Minibinder designs against a Microvirga DUF3806 domain-containing protein

Target sequence: MANHPLYQPLWDDHAALLADRRALLARLISPASIESAQRLLDCRTVADDAIGDQEAIGVLIGDELVRAAGFEWATVDDDYGSEPVVAHPSKMAVIASLSAVTNRFEDGDIPFDIQGFIEEALAIIQETETSDRNTRE

Starting binder sequence: MKEVSTFSIPVDEKDVALYEPKGISVARLKKINIYLFSNEKYKLVGILKNGILTVKKIKLEEQ

The two are predicted to dock like this:
């Protein structure tokens, strides 16, 4: 019997995690921005085992998507575990921004281009919406 | 039948998980860390082959 991923309202435990990571982020960079986070990665300031710092950068990325593109925080619970994500307004896509950062540290893919990641993710989401938006007549 | 839209993404196959819940297809792309879901208007079907994920979008309609 396979568990299916669920896109559901943000769990209280995940909301608490996001709040904790935002507080941690305020100690890492001020003001919090994609550019400041990119510098942290480029300078190798964040240690490979500093999971909380890595996740804090991921929360910043998710918060930027909320602010700039209308995403909202939510929870996915599937066979790979449960995690906070940001959900696109179409409700057809979510991005697990915390895992995006921690996975790249785990794989040794640091630094990576945060803006490039955001752009690639949004491009994929645009592909899922294409056919309705092209119908004018 | 139903309108279909299709796109393809190069992937590392170990980074992709595909599910087929009732009326919903989900693709998880670990390198991008994105999940794609069907919704009440569209069903997504993922096909993973030769390092390429192909996603088909099928419009769900009454009829």
């Amino acid at each position: 019997m396979a568990n299916h991923p669920l896109y559901q309202p943000l769990w209280d435990d995940h909301a608490a995690l996001l709040a904790d990571r935002r507080a941690l982020l305020a100690r890492l960079i001020s003001p919090a921005s994609i550019e400041s986070a990119q510098r942290l990665l480029d300078c190798r300031t964040v240690a490979d085992d500093a999971i909380g710092d890595q996740e804090a950068i991921g929360v910043l990325i998710g918060d930027e998507l909320v602010r700039a593109a209308g995403f909202e925080w939510a929870t996915v619970d599937d066979d790979y575990g449960s995690e906070p994500v940001v959900a696109h307004p179409s409700k057809m896509a979510v991005i697990a921004s915390l895992s995006a950062v921690t996975n790249r540290f785990e794989d040794g893919d640091i630094p990576f281009d945060i803006q490039g990641f955001i752009e690639e993710a949004l491009a994929i989401i645009q592909e899922t919406e294409t056919s309705d938006r092209n119908t004018r007549e | 039948m139903k309108e279909v839209s299709t796109f393809s993404i190069p992937v590392d196959e170990k980074d992709v998980a595909l599910y087929e819940p009732k009326g919903i297809s989900v693709a998880r792309l670990k390198k991008i860390n994105i999940y794609l879901f069907s919704n009440e208007k569209y069903k997504l079907v993922g096909i993973l082959k030769n390092g390429i994920l192909t996603v088909k979008k099928i419009k769900l309609e009454e009829q």

Nothing was measured in the lab, and all structures and effects on binding below were computed.

Design 1. With Y19→E + N33→D + Y42→G, the binder was predicted to bind much less tightly than the starting design, which remained the reference. Y19, on binder strand 2, had rested against target Y80, and Y42, on strand 5, against target M92. N33, on strand 4, had paired its backbone with target A96. The variant could not be placed reliably on the target. Losing two aromatic rings while adding two negative charges may explain this, though the changes were not separated.

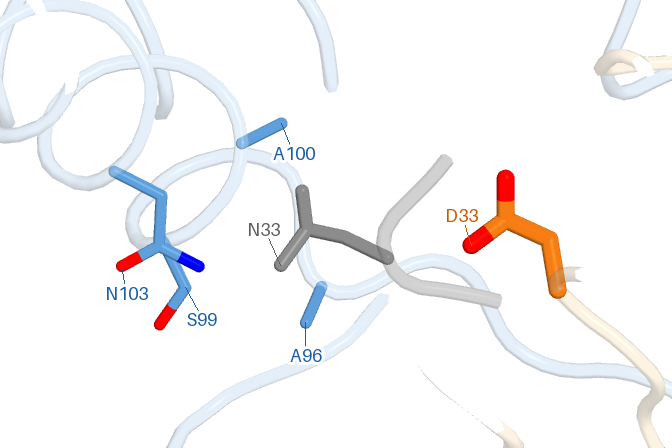
N33→D near target A96, S99, A100 and N103, with the old side chain gray, the new one orange and target residues blue. Here and below, any dashes link polar atoms that lie close in one sampled model; only those that persist from model to model count as bonds in the text.

Design 2. The L29→I variant, set against the reference, was a stronger predicted binder and became the new reference. Position 29, on strand 3, only grazed target I124 with either side chain. Nearby, binder I32 gained target F117 and lost I124, I34 gained target A93, and R28 lost its packing against target Y80. Isoleucine branches close to the backbone and suits strands, so the benefit may have come indirectly, through the seating of its neighbors.

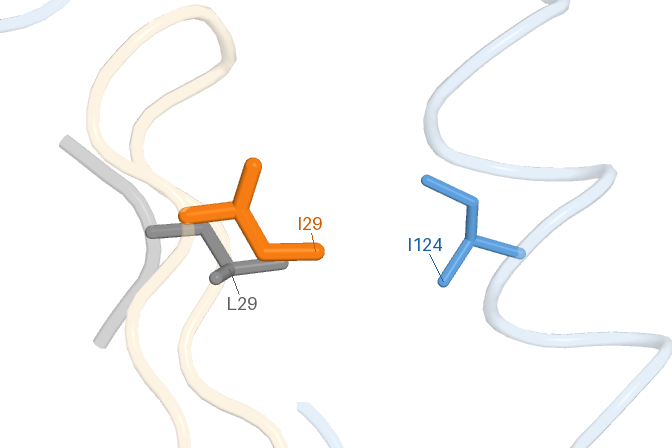
L29→I beside target I124.

Design 3. I32→L + L36→Q + F37→K in the binder was expected to lower affinity sharply, and no dependable complex emerged. Loop residue I32 had packed against target F117, E120 and A121. On strand 4, L36 had covered target I124 and T128, while F37 lay among target H4, L6, M92, A93 and V94 and paired its backbone with M92. Polar glutamine and charged lysine probably suited these largely nonpolar surfaces poorly, although no single change could be blamed.

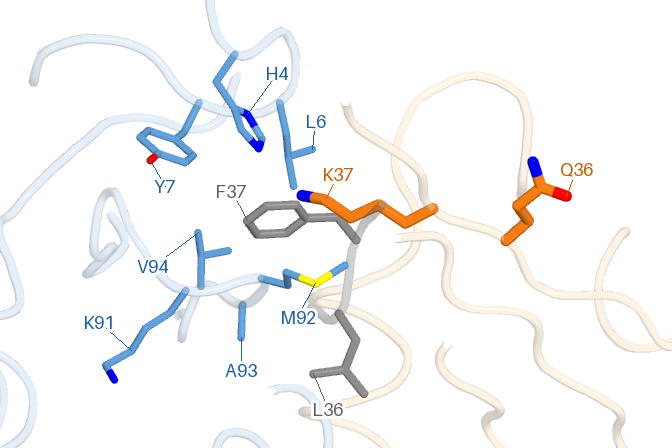
F37→K + L36→Q with target H4, L6, Y7 and K91 to V94.

Design 4. When I32→R was put into the binder, predicted affinity fell steeply. Isoleucine had supplied a compact hydrophobic contact with F117, E120 and A121 on a target helix. Arginine is long and charged and could in principle pair with E120, but the variant had no trustworthy bound position. In this sequence, it apparently could not make up for the lost packing.

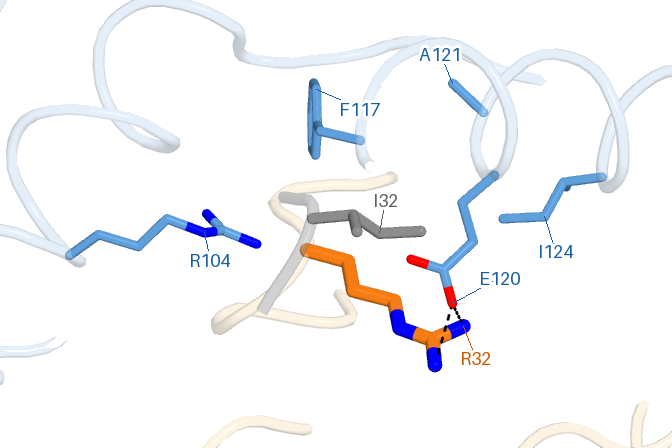
I32→R near target R104, F117, E120, A121 and I124.

Design 5. For Y42→L, the computed verdict was a loss. Leucine still packed against target M92, as tyrosine had. Elsewhere, binder I24 lost contact with target P5, and binder Y35 lost its hydrogen bond to target E83. The broader aromatic ring may have helped hold the binder at an angle that supported those contacts.

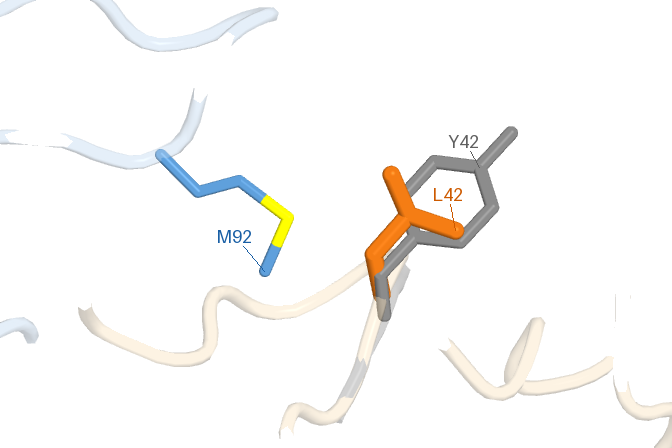
Y42→L beside target M92.

Design 6. With K22→P, the binder appeared in the model to bind less tightly. K22, in a loop, had hydrogen-bonded to the backbone of target D77, whereas proline made no lasting contact. Binder F37 gained target Y7 and N39 gained a bond to the backbone of target S90, but I24, I34 and L36 lost packing on target P5, A93 and I124, respectively. Proline cannot donate a hydrogen bond and restricts the backbone, either of which could have mattered.

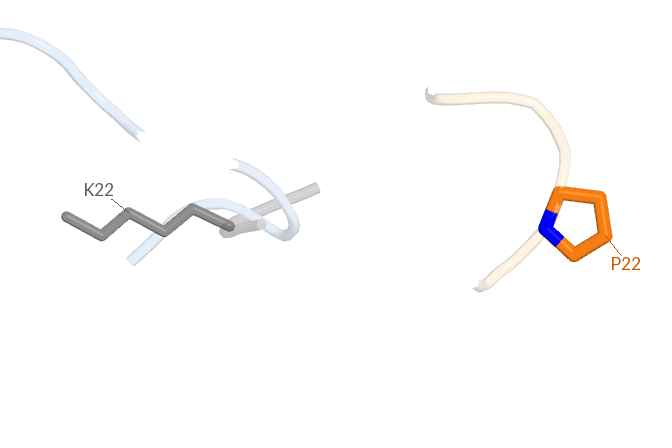
K22→P, with no target residue near enough to be drawn.

Design 7. The V4→R variant was a weaker predicted binder than the reference. Valine, on strand 1, had only brushed target S131, and arginine formed a salt bridge with target E127. Binder N39 also gained a bond to the backbone of target S90, while I34 lost target A93. The contacts did not clearly explain the decline, though a salt bridge at the rim often adds little because water competes for both charges.

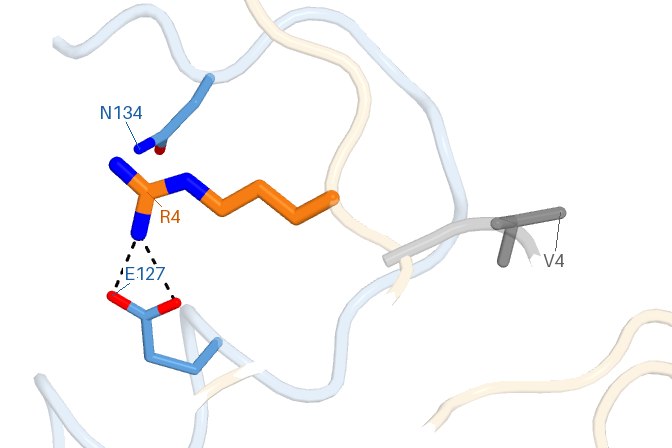
V4→R with target E127 and N134.

Design 8. I34→F in the binder was expected to lower affinity greatly. I34 pointed from strand 4 into a hydrophobic groove between a target strand (A93, I95) and a target helix (A121, I124, I125). With phenylalanine, no convincing complex was found. The rigid ring was probably too bulky for the space, and may have kept the binder and target strands from pairing.

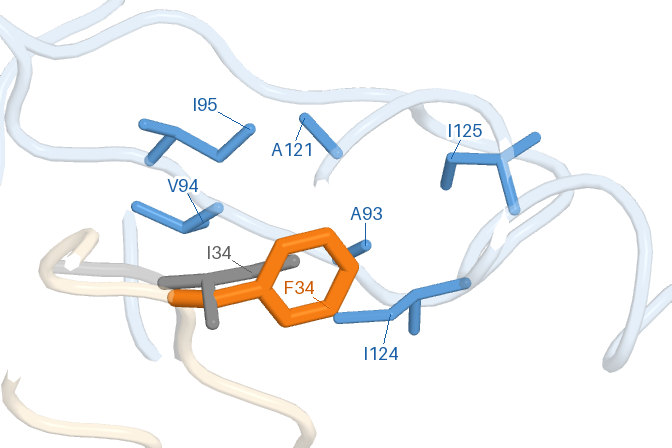
I34→F among target A93, V94, I95, A121, I124 and I125.

Design 9. When I34→F + E40→H + L44→E went into the binder, predicted affinity dropped far below that of the reference, again without a reliable placement. Loop residue E40 had made no regular target contact, while L44, on strand 5, had packed against target M92. Glutamate would be a poor partner for methionine, but I34→F alone had already caused a large loss. The other two changes did not rescue it.

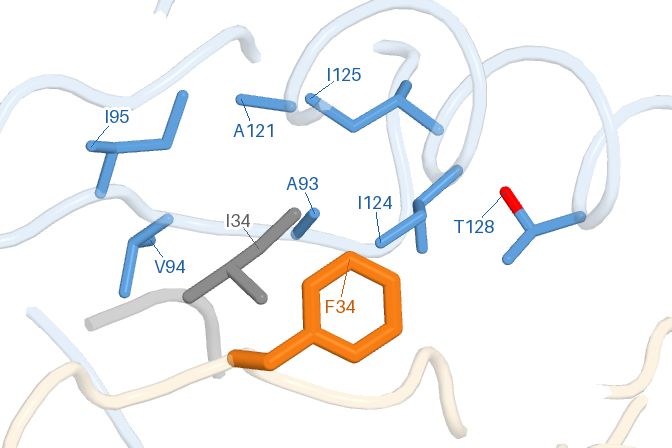
I34→F with target A93 to I95, A121, I124, I125 and T128.

Design 10. For P21→F + I32→R + K49→S, the computed verdict was a large gain, and this design became the reference. On strand 2, P21 had just skimmed target L6 and D78, whereas phenylalanine packed against both and against D79. R32 exchanged the old hydrophobic packing for a salt bridge with target E120. Position 49 had no persistent target contact before or after. Binder Y19 gained a hydrogen bond to target D78, R28 a salt bridge with target E83, and K30 a backbone bond to target N103, while N33 and I34 lost packing on target A96 and I95, respectively. Since I32→R alone had been very unfavorable, the gain depended on one or both of its companions. The larger contact surface of F21 was a plausible contributor, but it was not tested alone.

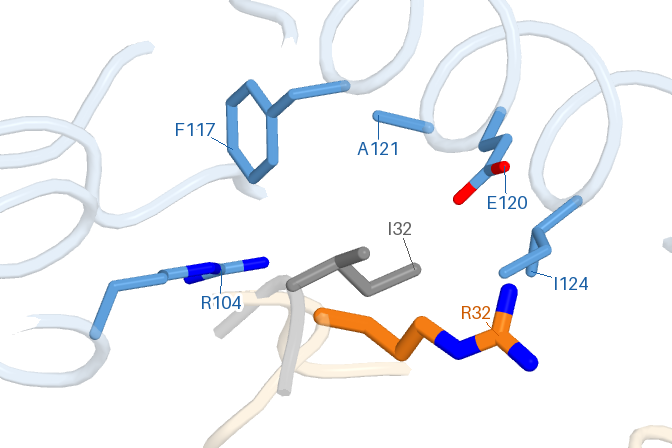
I32→R with target R104, F117, E120, A121 and I124.

Design 11. With F21→S + L36→R + F37→M, the binder was predicted to bind far less tightly, and its position on the target was uncertain. Serine removed the ring that had covered target L6, D78 and D79. Arginine put a charge where L36 had met target I124, and methionine replaced the flat ring of F37 beside target L6, M92 and V94. Three packing contacts were probably compromised at once.

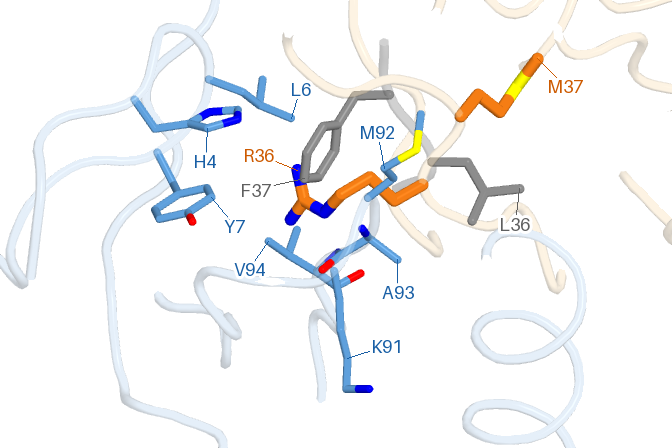
F37→M + L36→R with target H4, L6, Y7 and K91 to V94.

Design 12. The R28→F + Y42→F + L44→Y variant was a much weaker predicted binder than the reference and gave no credible complex. Phenylalanine at 28, on strand 3, could not keep the salt bridge with target E83. Y42 and L44 had both packed against target M92, and the changes removed a hydroxyl from one and enlarged the other. Either the lost charge pair or crowding around M92 might have been responsible.

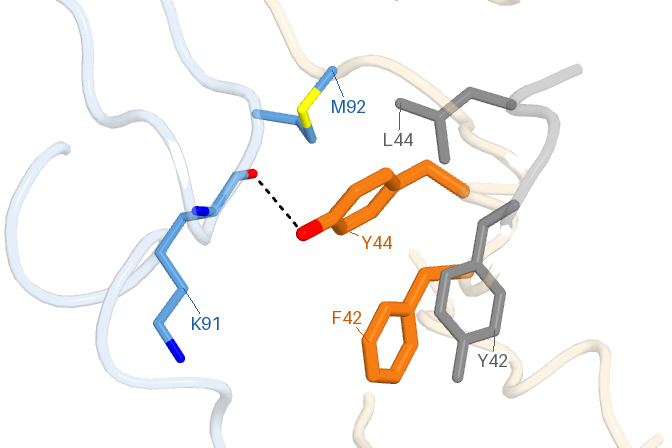
L44→Y + Y42→F beside target K91 and M92.

Design 13. E3→D + F7→Y + I24→V in the binder was expected to reduce affinity severely, leaving no well-defined binding mode. E3 had no stable target contact. F7, on strand 1, had lain against target E127 and T128, and I24, on strand 3, against target P5. All three changes were conservative, and the old contacts did not account for so large an effect.

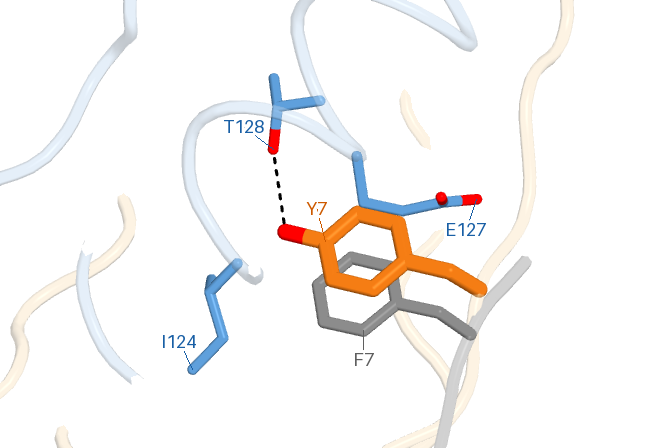
F7→Y near target I124, E127 and T128.

Design 14. When R28→H + K31→R + Y35→F was put into the binder, predicted affinity fell sharply and the placement became unreliable. R28 had paired with target E83, and loop residue K31 with target D107. Y35, on strand 4, had packed among target L6, V76, E83 and V94 and hydrogen-bonded to E83. Histidine is short and mostly uncharged, and phenylalanine lacks the hydroxyl, so both polar links to E83 were probably lost together.

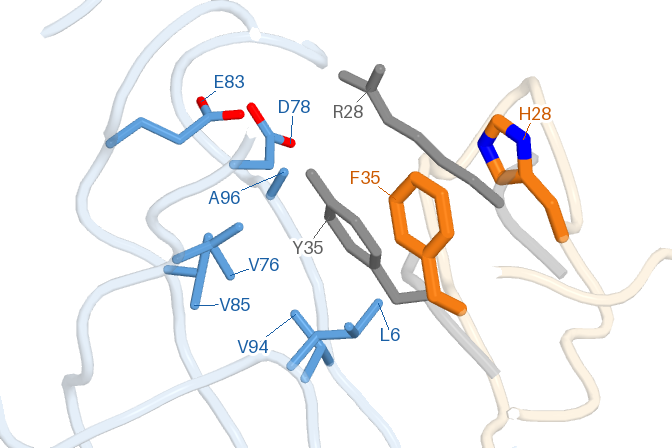
Y35→F + R28→H with target L6, V76, D78, E83, V85, V94 and A96.

Design 15. For V26→T, the computed verdict was a large loss. V26, on strand 3, had packed against target L6, and threonine did not hold that contact. Binder R28 lost its salt bridge with target E83, K30 its bond to target N103, and N33 one bond to the backbone of target A96. New contacts from binder I34, N39 and K57 did not compensate. Threonine has nearly the shape of valine, which suggested that this position needed to be nonpolar.

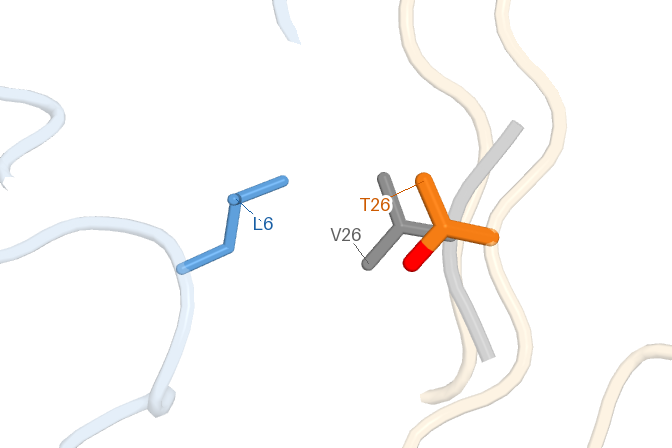
V26→T beside target L6.

Design 16. With E3→D + K31→T + N39→P, modelled binding was much weaker, and no firm placement was obtained. E3 had not engaged the target steadily, but K31 had formed a salt bridge with target D107 and a backbone bond to target R104. Threonine could not supply the charge. Proline at 39 may also have bent the loop that touched target M92.

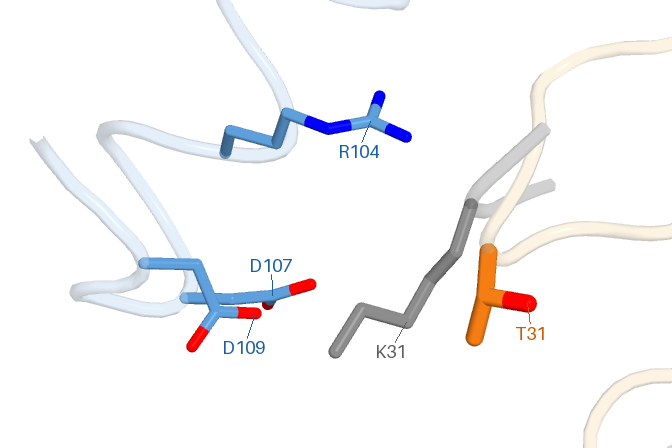
K31→T near target R104, D107 and D109.

Design 17. The R28→Y + K30→S + Y35→I variant was a far weaker predicted binder than the reference, with no dependable bound structure. As in design 14, both partners of target E83 were replaced, and isoleucine also removed the ring lying over target V76 and V94. K30 had bonded to target N103 through its backbone, which serine could in principle still do. The changes at 28 and 35 were therefore the likelier causes.

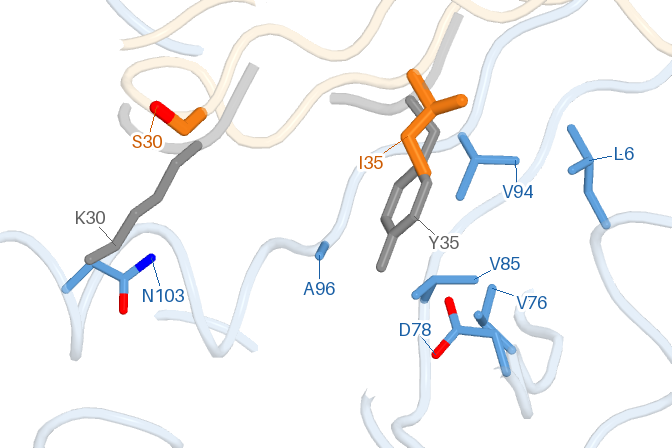
Y35→I + K30→S with target L6, V76, D78, V85, V94, A96 and N103.

Design 18. K31→R + N33→D + I34→M in the binder was expected to lower affinity substantially. R31 formed a salt bridge with target D109 instead of D107 and came close to the like-charged target R104. D33 kept the backbone pairing with target A96, but traded the other hydrogen bonds of N33 (to target A96, S99 and R104) for bonds to target A100 and N103 and a salt bridge with R104. M34 gained target I95 and A121 and lost A93. Contacts remained plentiful, so charge repulsion, the cost of burying aspartate or the flexibility of methionine may have outweighed them.

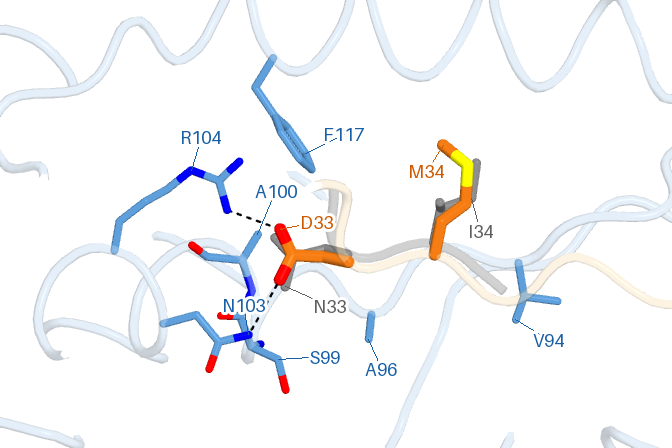
N33→D + I34→M with target V94, A96, S99, A100, N103, R104 and F117.

Design 10 was the best overall, carrying L29→I + P21→F + I32→R + K49→S, and was predicted to bind far better than the starting design.

Final binder sequence: MKEVSTFSIPVDEKDVALYEFKGISVARIKKRNIYLFSNEKYKLVGILSNGILTVKKIKLEEQ

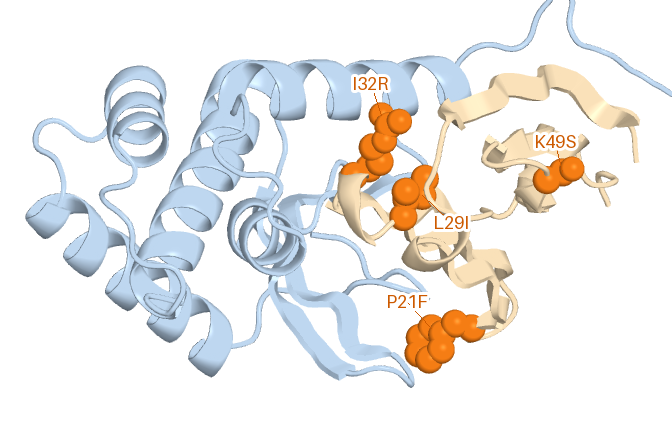
The final complex, with the target pale blue, the binder pale orange and the side chains that differ from the start as orange spheres.

The predictions favored a binder whose strand 4 paired with the edge of a target strand, with binder N33, Y35 and F37 bonding through the backbone to target A96, V94 and M92. Position 34 suited isoleucine, rather than a bulky ring, in the groove beside target I124 and I125, with hydrophobic L36 close by. Around target L6, the best design placed nonpolar F21, V26 and F37. Tyrosine at 42 did better than leucine against target M92, and isoleucine at 29 did better than leucine despite little direct contact.

The favored polar contacts joined binder R28 and Y35 to target E83, K31 to target D107, and N33 to target S99 and R104, although these positions were only changed in combinations. Arginine at 32, facing target E120, was favored only alongside F21 and S49. The predictions argued against a polar side chain at 26, proline at 22 and phenylalanine at 34, and against assuming that a new salt bridge, such as that of binder R4, would improve binding.